# Mutational analysis of a nanobody against a glycosyl hydrolase 108 protein

The target is a glycosyl hydrolase 108 family protein from Oligoflexus.

Target sequence: MKTFDEIIDFIIDNIEGGYANIPWDKGGETNMGISVRAHPELKGRIKDLTRDEAKEIYWDEYWLPADLPSYPEKARLVVFDGAIHHPRDNPLIVQEALNLIGFNVKKDGIVGPITKSALQRLQKKDQLRFVSAYCRMRHEFLRTRRDYPKARNSWDNRVYLTCAAS

Starting nanobody, numbered sequentially along the chain: EVQLLESGGGEVQPGGSLRLSCAASGFTFSSYIMSWYRQAPGKQREWVSHIYTRGSIFYAESVKGRFTISRDNAKNTLYLQMSSLRAEDTAVYYCARVIYFGGRETDVWGQGTLVTVKP

Folding the sequences together gives this model.
């Protein structure tokens, strides 16, 4: 999987799923992973959110800001799922993964020119090593979150599924 | 410098129509979510509509079916076609650029254009 359409279709179909309204979930009503809490303009119509509308939201609010085309194709699925799930922490996880496989980028949480240069220098054999390192660092990060005990099955599943599909 | 310049406001009778324009400069217009907001006298600024970069559109319930947002990326211009105008639509209308990082934010506003629907 290498295009936005392939990757977001995988995430919607296998990770986010359809409409849900869990009373104790702070996100509130969701559909295809899009929540009314984050998108109050969708209140009252979230059940009717189309797949094309959801994909435009993901493109504009996650794919473009995270600059996914600058990543190696093999890494795009795992990095994008992380950008959706933990957007503020995802740059640090990327930097930790690069350093685990032998780079020396500053772990400042900003995917700037030095971090992008390291990503661009990944050879084909190193892209698989990067994906493995990213998934390891992501799982270690998630285990430190307050909500991990409640969310373990869901969060572990998305890490393992996205890693296996890369 | 990023600039948004609204135009097209004015006085109109109930049931009438107006078209607002917002000329954008200083940024890659086609790469941003664009919005209209409005502020009636004595009220908080309220969201009216968003248009996404690939053309998906969302409206506030109070304007759905009466207002149409559109964009012309070749002209760097955002539009709001307003029809079936009512007295409660009287407000200063603002063009806004939306950014997203960890949450949706509006980082640039225009000066606004006044729409008055006569009672």
């Amino acid at each position: 999987m290498k295009t936005f359409d392939e990757i977001i279709d995988f995430i919607i179909d296998n990770i986010e799923g359809g409409y849900a309204n869990i009373p104790w979930d702070k996100g509130g009503e969701t559909n295809m992973g899009i929540s009314v809490r984050a998108h109050p303009e969708l209140k009252g119509r979230i059940k009717d959110l189309t797949r094309d509308e959801a994909k435009e939201i993901y493109w504009d609010e996650y794919w473009l800001p995270a600059d996914l085309p600058s990543y190696p194709e093999k890494a795009r699925l795992v990095v994008f799922d992380g950008a959706i799930h933990h957007p503020r922490d995802n740059p640090l996880i990327v930097q930790e993964a690069l350093n685990l496989i032998g780079f020396n980028v500053k772990k400042d949480g900003i995917v700037g020119p030095i971090t992008k240069s390291a990503l661009q220098r990944l050879q084909k054999k190193d892209q698989l090593r990067f994906v493995s390192a990213y998934c390891r660092m992501r799982h270690e990060f998630l285990r430190t979150r307050r909500d991990y005990p409640k969310a373990r099955n869901s969060w572990d599943n998305r890490v393992y599924l996205t890693c296996a599909a890369s | 410098e990023v600039q948004l310049l609204e135009s097209g406001g004015g006085e109109v009778q109930p049931g009438g129509s107006l078209r607002l324009s917002c000329a954008a400069s200083g940024f890659t217009f086609s790469s941003y979510i664009m919005s209209w907001y409005r502020q009636a006298p004595g009220k908080q600024r309220e969201w009216v509509s968003h248009i996404y970069t690939r053309g998906s559109i969302f409206y506030a319930e109070s304007v759905k079916g009466r207002f149409t947002i559109s964009r012309d990326n070749a002209k760097n211009t955002l539009y709001l076609q307003m029809s079936s105008l009512r007295a409660e639509d009287t407000a200063v209308y603002y063009c806004a650029r939306v950014i997203y990082f960890g949450g949706r934010e509006t980082d640039v506003w225009g000066q606004g254009t006044l729409v008055t629907v006569k009672p």

All structures and outcomes described here are computed predictions, and none has been measured.

Design 1. The first mutation, R54Y, replaces a CDR2 arginine of the binder that lies against target E56 and W59. Against the starting baseline, the variant is predicted to lose on affinity. It cannot be placed reliably on the target, so its contacts are unknown. One plausible cost is the removal of a positive charge beside an acidic helix, and R54 is retained.

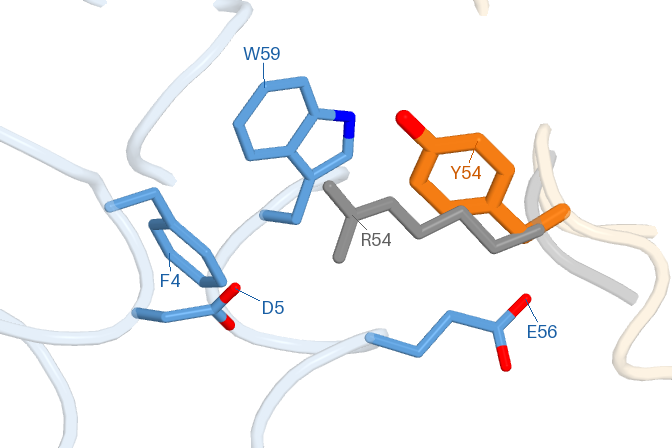
R54Y beside target E56 and W59, with the old side chain in gray, the new one in orange and target residues in blue. Throughout, dashed lines are the polar contacts of just the one model drawn; only those that persist from model to model count as bonds in the text.

Design 2. T53Y alters a CDR2 threonine that rests on target D60 and hydrogen bonds to it through both backbone and side chain. For binding to the target, the mutation is predicted to be detrimental. The modelled complex is too uncertain to interpret, although a large aromatic ring may fit poorly where a small side chain sat so close to the helix. T53 stays.

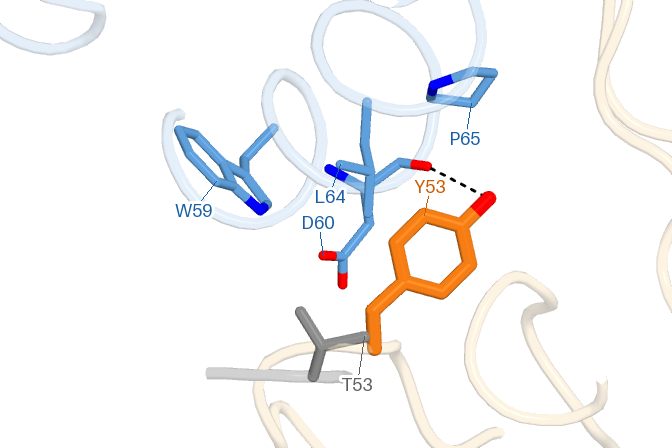
T53Y with target W59, D60, L64 and P65.

Design 3. Y52F removes the hydroxyl from a CDR2 tyrosine that contacts target I57, D60 and E61 and hydrogen bonds to E61. The binder bearing Y52F is expected to stick less well than the baseline, and no dependable binding geometry emerges. Because phenylalanine preserves the ring, the likely explanation is that the hydroxyl and its hydrogen bond matter. The tyrosine is kept.

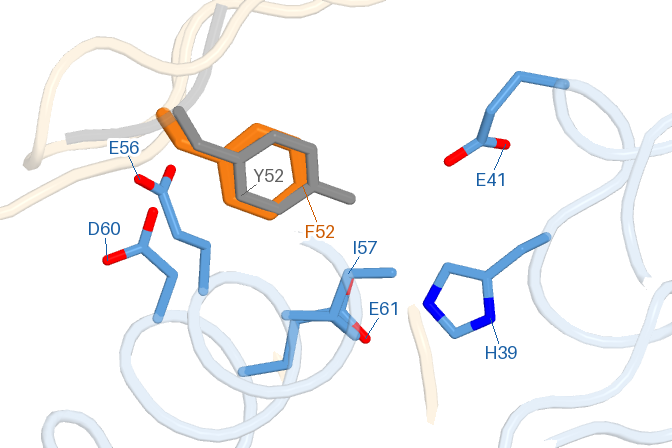
Y52F among target residues including I57, D60 and E61.

Design 4. S56L replaces a CDR2 serine that touches target E56 and makes backbone and side-chain hydrogen bonds to it. With this mutation, predicted affinity increases greatly. Leucine keeps the backbone bond and spreads across target E53, E56 and I57, while binder F58 loses contact with E53. Burying the isoleucine and the nonpolar stems of the glutamates probably outweighs the lost hydroxyl bond. S56L enters the baseline.

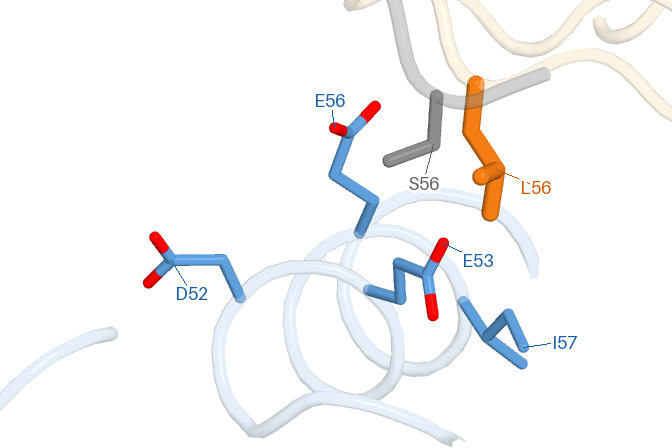
S56L with target D52, E53, E56 and I57.

Design 5. E105R reverses the charge of a CDR3 residue that has no persistent contact with the target. Against the baseline, the variant roughly ties on computed affinity. The arginine finds no steady partner either, and the backbone hydrogen bond from binder G102 to target R88 disappears. Added positive charge alone seems to offer little here, despite the acidic site, and the baseline is unchanged.

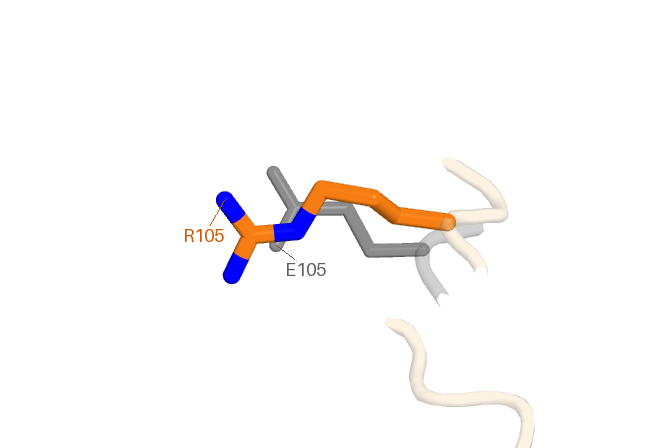
E105R, with no target residue near enough to be drawn.

Design 6. T53H puts histidine in place of the threonine that hydrogen bonds to target D60. For predicted binding, this is strongly detrimental. Histidine makes the same kinds of contact with D60, so the contacts do not explain the loss. Taken with T53Y, the result suggests that the position accommodates a compact side chain better than a ring. Threonine remains.

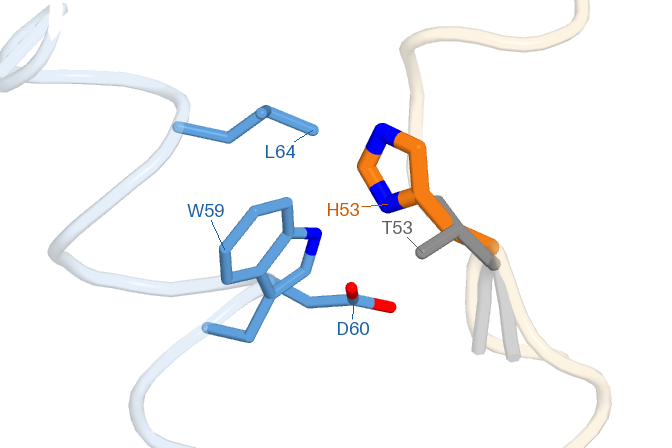
T53H with target W59, D60 and L64.

Design 7. The binder mutations I57A in CDR2 and E105R in CDR3 are combined, both at positions without steady target contacts. The binder bearing the pair is predicted to stick better than the baseline. Neither new side chain engages the target, but binder H50 now touches target E41 and hydrogen bonds to it. Since E105R alone is neutral, I57A probably contributes, by itself or in combination, perhaps by letting CDR2 settle differently. Both mutations are carried forward.

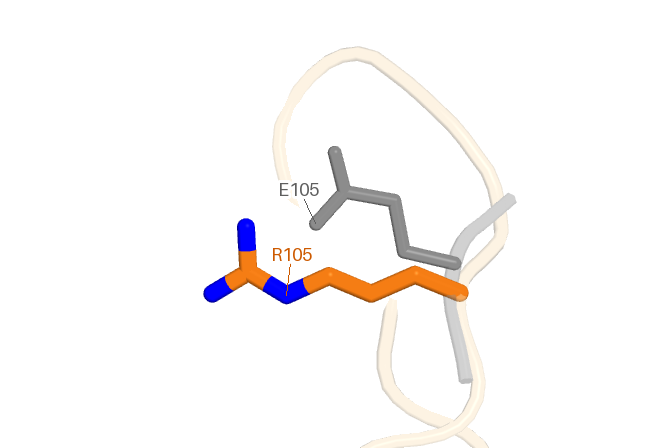
E105R, one of the paired mutations, with no target residue within drawing distance.

Design 8. Y100A truncates a CDR3 tyrosine that, in the current baseline, lies against target E61 and hydrogen bonds to it. With this change, affinity is expected to increase. Alanine still touches E61, while binder R104 gains packing and a salt bridge with that glutamate, plus a hydrogen bond to the backbone of target A38. Removing the ring appears to make room for a charged partner better suited to E61. Y100A joins the baseline.

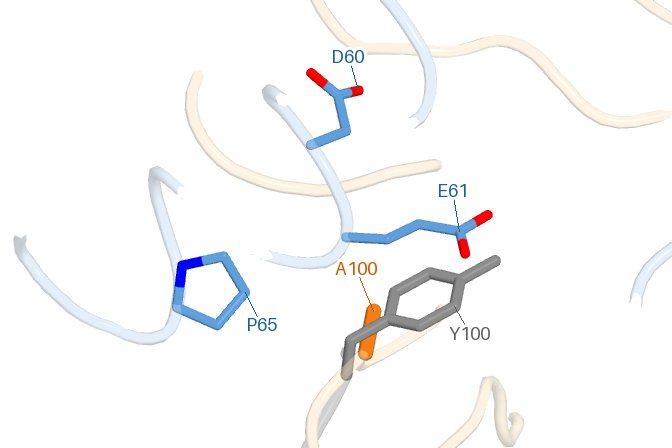
Y100A with target D60, E61 and P65.

Design 9. I33N places a polar amide where a CDR1 isoleucine rests against target D60. Against the baseline, the variant loses heavily on predicted affinity. Asparagine still reaches D60, and binder F58 gains contact with target R45, but binder H50 releases target E41 and binder L56 leaves target I57. These scattered changes suggest that the hydrophobic isoleucine helps seat the neighbouring CDR2. I33 is retained.

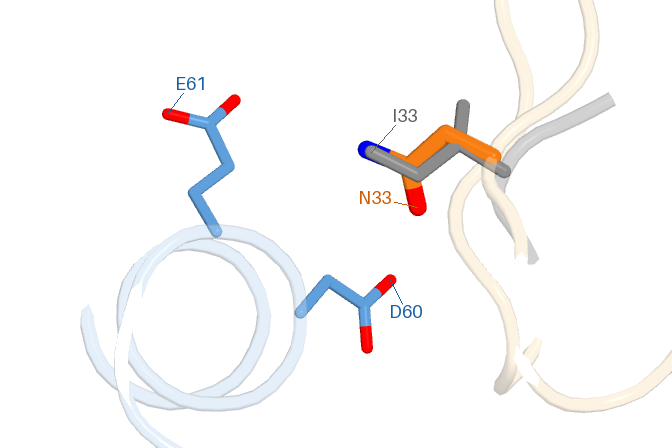
I33N with target D60 and E61.

Design 10. R104Y replaces the CDR3 arginine that forms salt bridges with target E41 and E61 and hydrogen bonds to the backbone of target A38. For modelled binding, the mutation is highly detrimental. Tyrosine makes no lasting target contact, and a new contact between binder F101 and target P87 does not compensate. A neutral ring presumably cannot replace a long, positively charged side chain between two carboxylates. R104 stays.

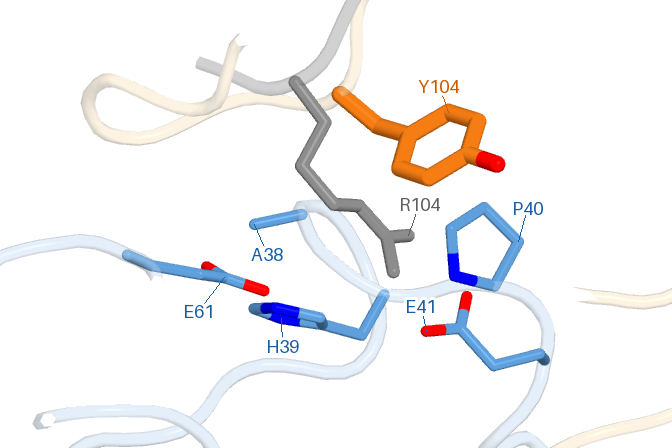
R104Y with target A38, H39, P40, E41 and E61.

Design 11. L56R and F58Q change two CDR2 residues: the leucine covering target E53, E56 and I57, and the phenylalanine against target E41 and L42. This binder is predicted to stick far worse than the baseline and is set aside. Arginine forms salt bridges with target E53 and E56 but gives up the I57 contact and the backbone hydrogen bond. Glutamine touches only E41, which loses its hydrogen bond to binder H50. The new charge pairs apparently fail to repay these losses, although neither mutation can be blamed individually.

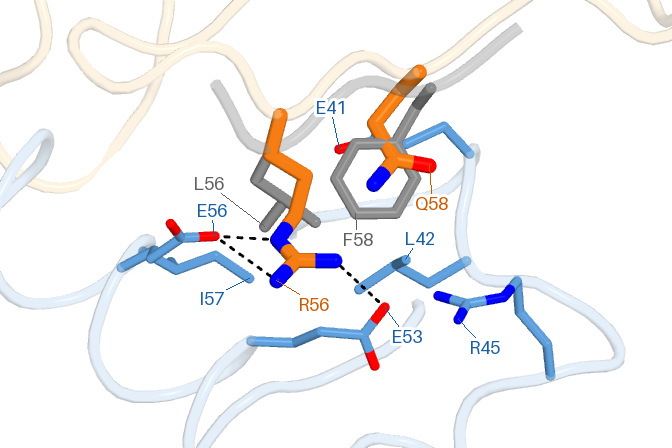
L56R and F58Q with target E41, L42, R45, E53, E56 and I57.

Design 12. F58W enlarges the ring that meets target E41 and L42, while R104H replaces the arginine bridging target E41 and E61. With both mutations, affinity is expected to decrease. Tryptophan extends its reach to target R45, L49 and E53, and binder F101 meets target P87. Histidine touches and hydrogen bonds to E61 but forms no salt bridge. The lost charge pairing may outweigh the broader packing, though the two effects are not separated. Neither mutation is kept.

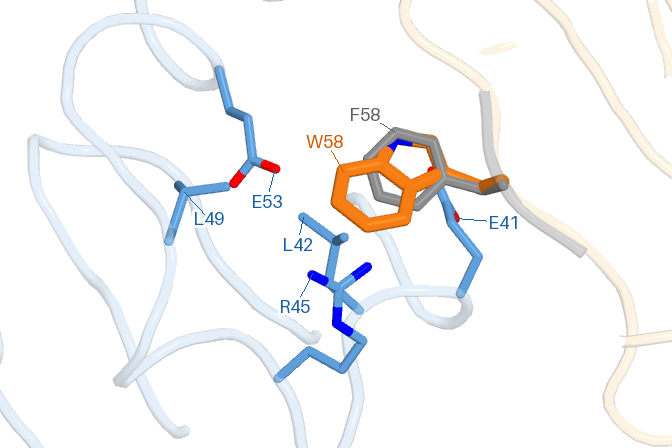
F58W with target E41, L42, R45, L49 and E53.

Design 13. F58L and R104T shrink the same two residues, the ring on target E41 and L42 and the arginine between the glutamates. Against the baseline, this variant loses on computed affinity. Leucine preserves the phenylalanine's contacts, whereas threonine merely rests against target E61, and binder H50 no longer hydrogen bonds to target E41. The missing salt bridges are a plausible cause, but the paired change leaves that uncertain. The baseline stands.

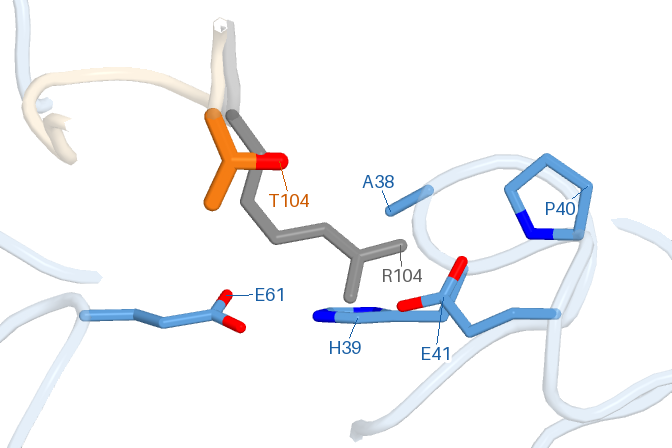
R104T from the pair with F58L, near target A38, E41 and E61.

Design 14. H50R replaces the CDR2 histidine that touches and hydrogen bonds to target E41. For binding, the mutation is predicted to be about neutral. The new arginine forms a salt bridge with E41, while binder R104 loses its own bridge to that residue and gains a hydrogen bond to target H39. The glutamate seems simply to exchange partners, with little net gain. H50 remains.

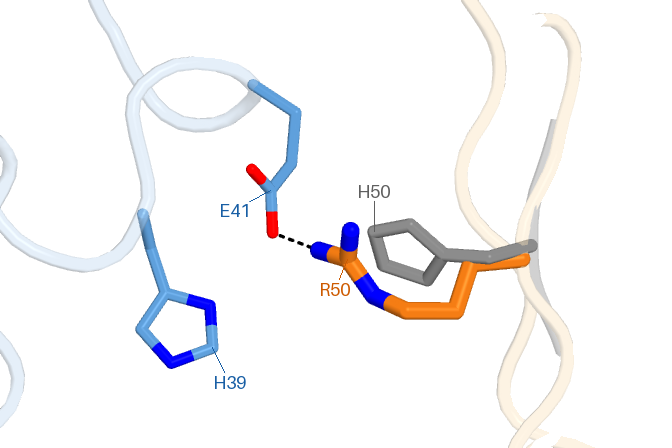
H50R with target H39 and E41.

Design 15. R104I substitutes a branched hydrocarbon for the arginine that engages target A38, E41 and E61. The binder bearing R104I is expected to hold the target less tightly than the baseline. Isoleucine only grazes E61, and its side chain can supply neither salt bridges nor hydrogen bonds. As a single mutation, it supports the inference from R104Y that this site favors charge and reach. Arginine is kept.

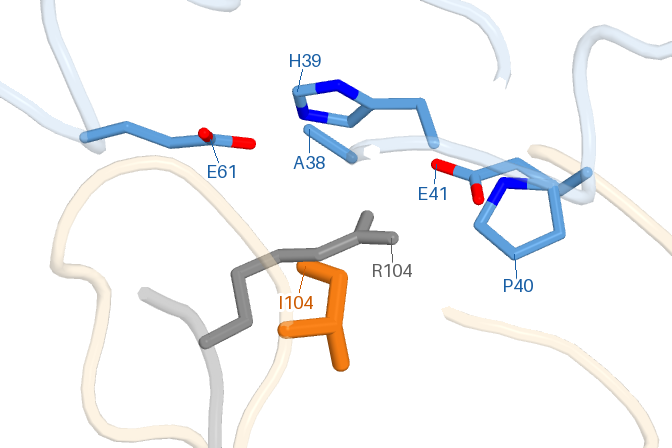
R104I with target A38, H39, P40, E41 and E61.

Design 16. S31M changes a CDR1 serine that just brushes target L64, and F58S removes the ring lying on target E41 and L42. With this pair, predicted affinity stays about level. Methionine remains at the fringe of L64, serine touches only E41, and binder H50 loses its hydrogen bond to E41. The ring at binder position 58 may therefore be dispensable, unless methionine offsets its loss. The pair is not carried forward.

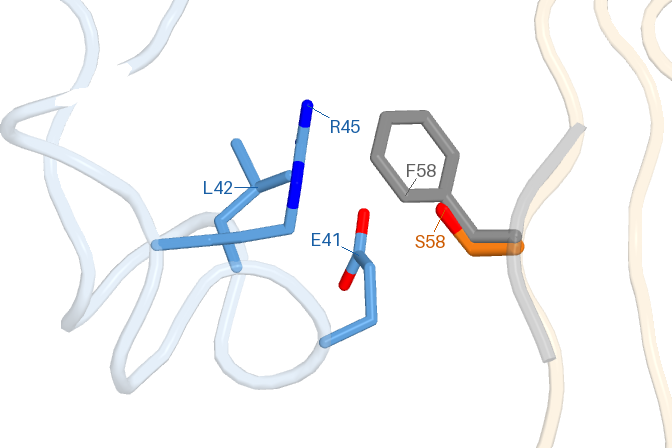
F58S with target E41, L42 and R45.

Design 17. R104T removes the arginine bridging target E41 and E61, and D107Y replaces a CDR3 aspartate with no stable target contact. Against the baseline, the variant is predicted to lose on affinity. Neither new residue holds onto the target. Binder R105 takes over both salt bridges and binder F101 meets target P87, but binder L56 slips off target I57. Supplying the charge from the adjacent position may shift the fit, although an effect of D107Y cannot be excluded. Both mutations are dropped.

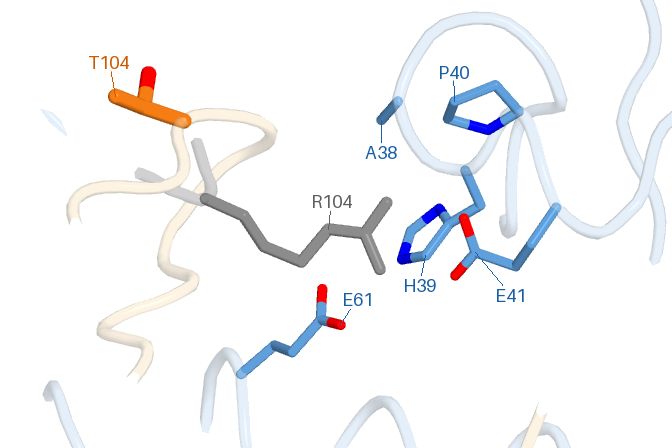
R104T from the pair with D107Y, near target A38, E41 and E61.

Design 18. L56S restores serine in place of the leucine lying across target E53, E56 and I57. For predicted binding, the reversal is detrimental. Serine hydrogen bonds to target E56 through backbone and side chain, and binder Y52 now touches that glutamate, but the leucine's packing is gone. In agreement with design 4, nonpolar coverage appears more valuable here than an extra hydrogen bond. Leucine stays.

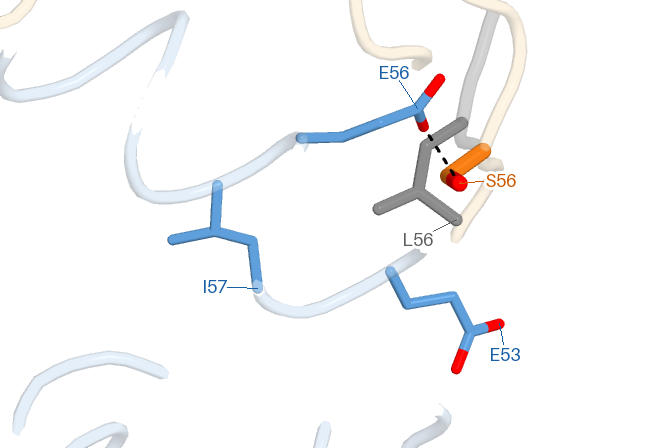
L56S with target E53, E56 and I57.

The best binder overall is design 8, which carries S56L, I57A, Y100A and E105R. Its interface is modelled with confidence, and it is predicted to bind far better than the starting nanobody.

Final sequence: EVQLLESGGGEVQPGGSLRLSCAASGFTFSSYIMSWYRQAPGKQREWVSHIYTRGLAFYAESVKGRFTISRDNAKNTLYLQMSSLRAEDTAVYYCARVIAFGGRRTDVWGQGTLVTVKP

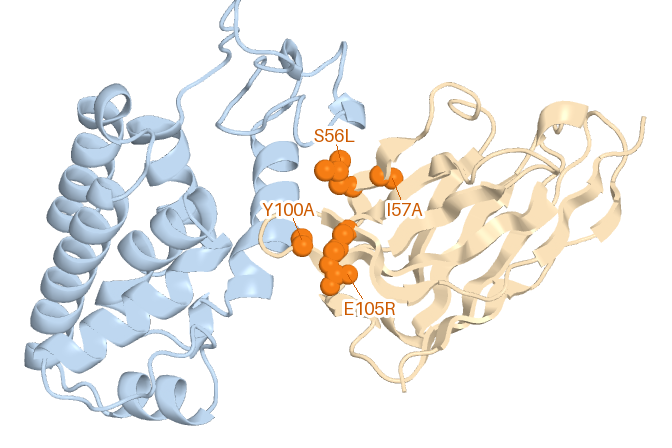
The whole final complex, with the target in pale blue, the binder in pale orange and side chains that differ from the start as orange spheres.

The predictions favor a binder that meets this acidic, largely helical surface with close packing and precisely placed polar groups. CDR2 carries much of the interface: Y52 offers its hydroxyl to target E61, compact T53 hydrogen bonds to target D60, R54 lies on target E56 and W59, and nonpolar L56 covers target E53, E56 and I57. Hydrophobic I33 in CDR1 adds support against target D60. Binder position 50 accepts histidine or arginine opposite target E41, and position 58 appears less demanding, although it is varied only in pairs.

In CDR3, the predictions favor arginine at 104, reaching target E41, E61 and the A38 backbone, with a small residue at 100 to leave it room. They disfavor rings at binder position 53, loss of the hydroxyl at 52, tyrosine at 54, asparagine at 33, serine at 56 and uncharged replacements at 104. Extra positive charge offers little predicted benefit by itself when it has no partner or merely takes over an existing salt bridge.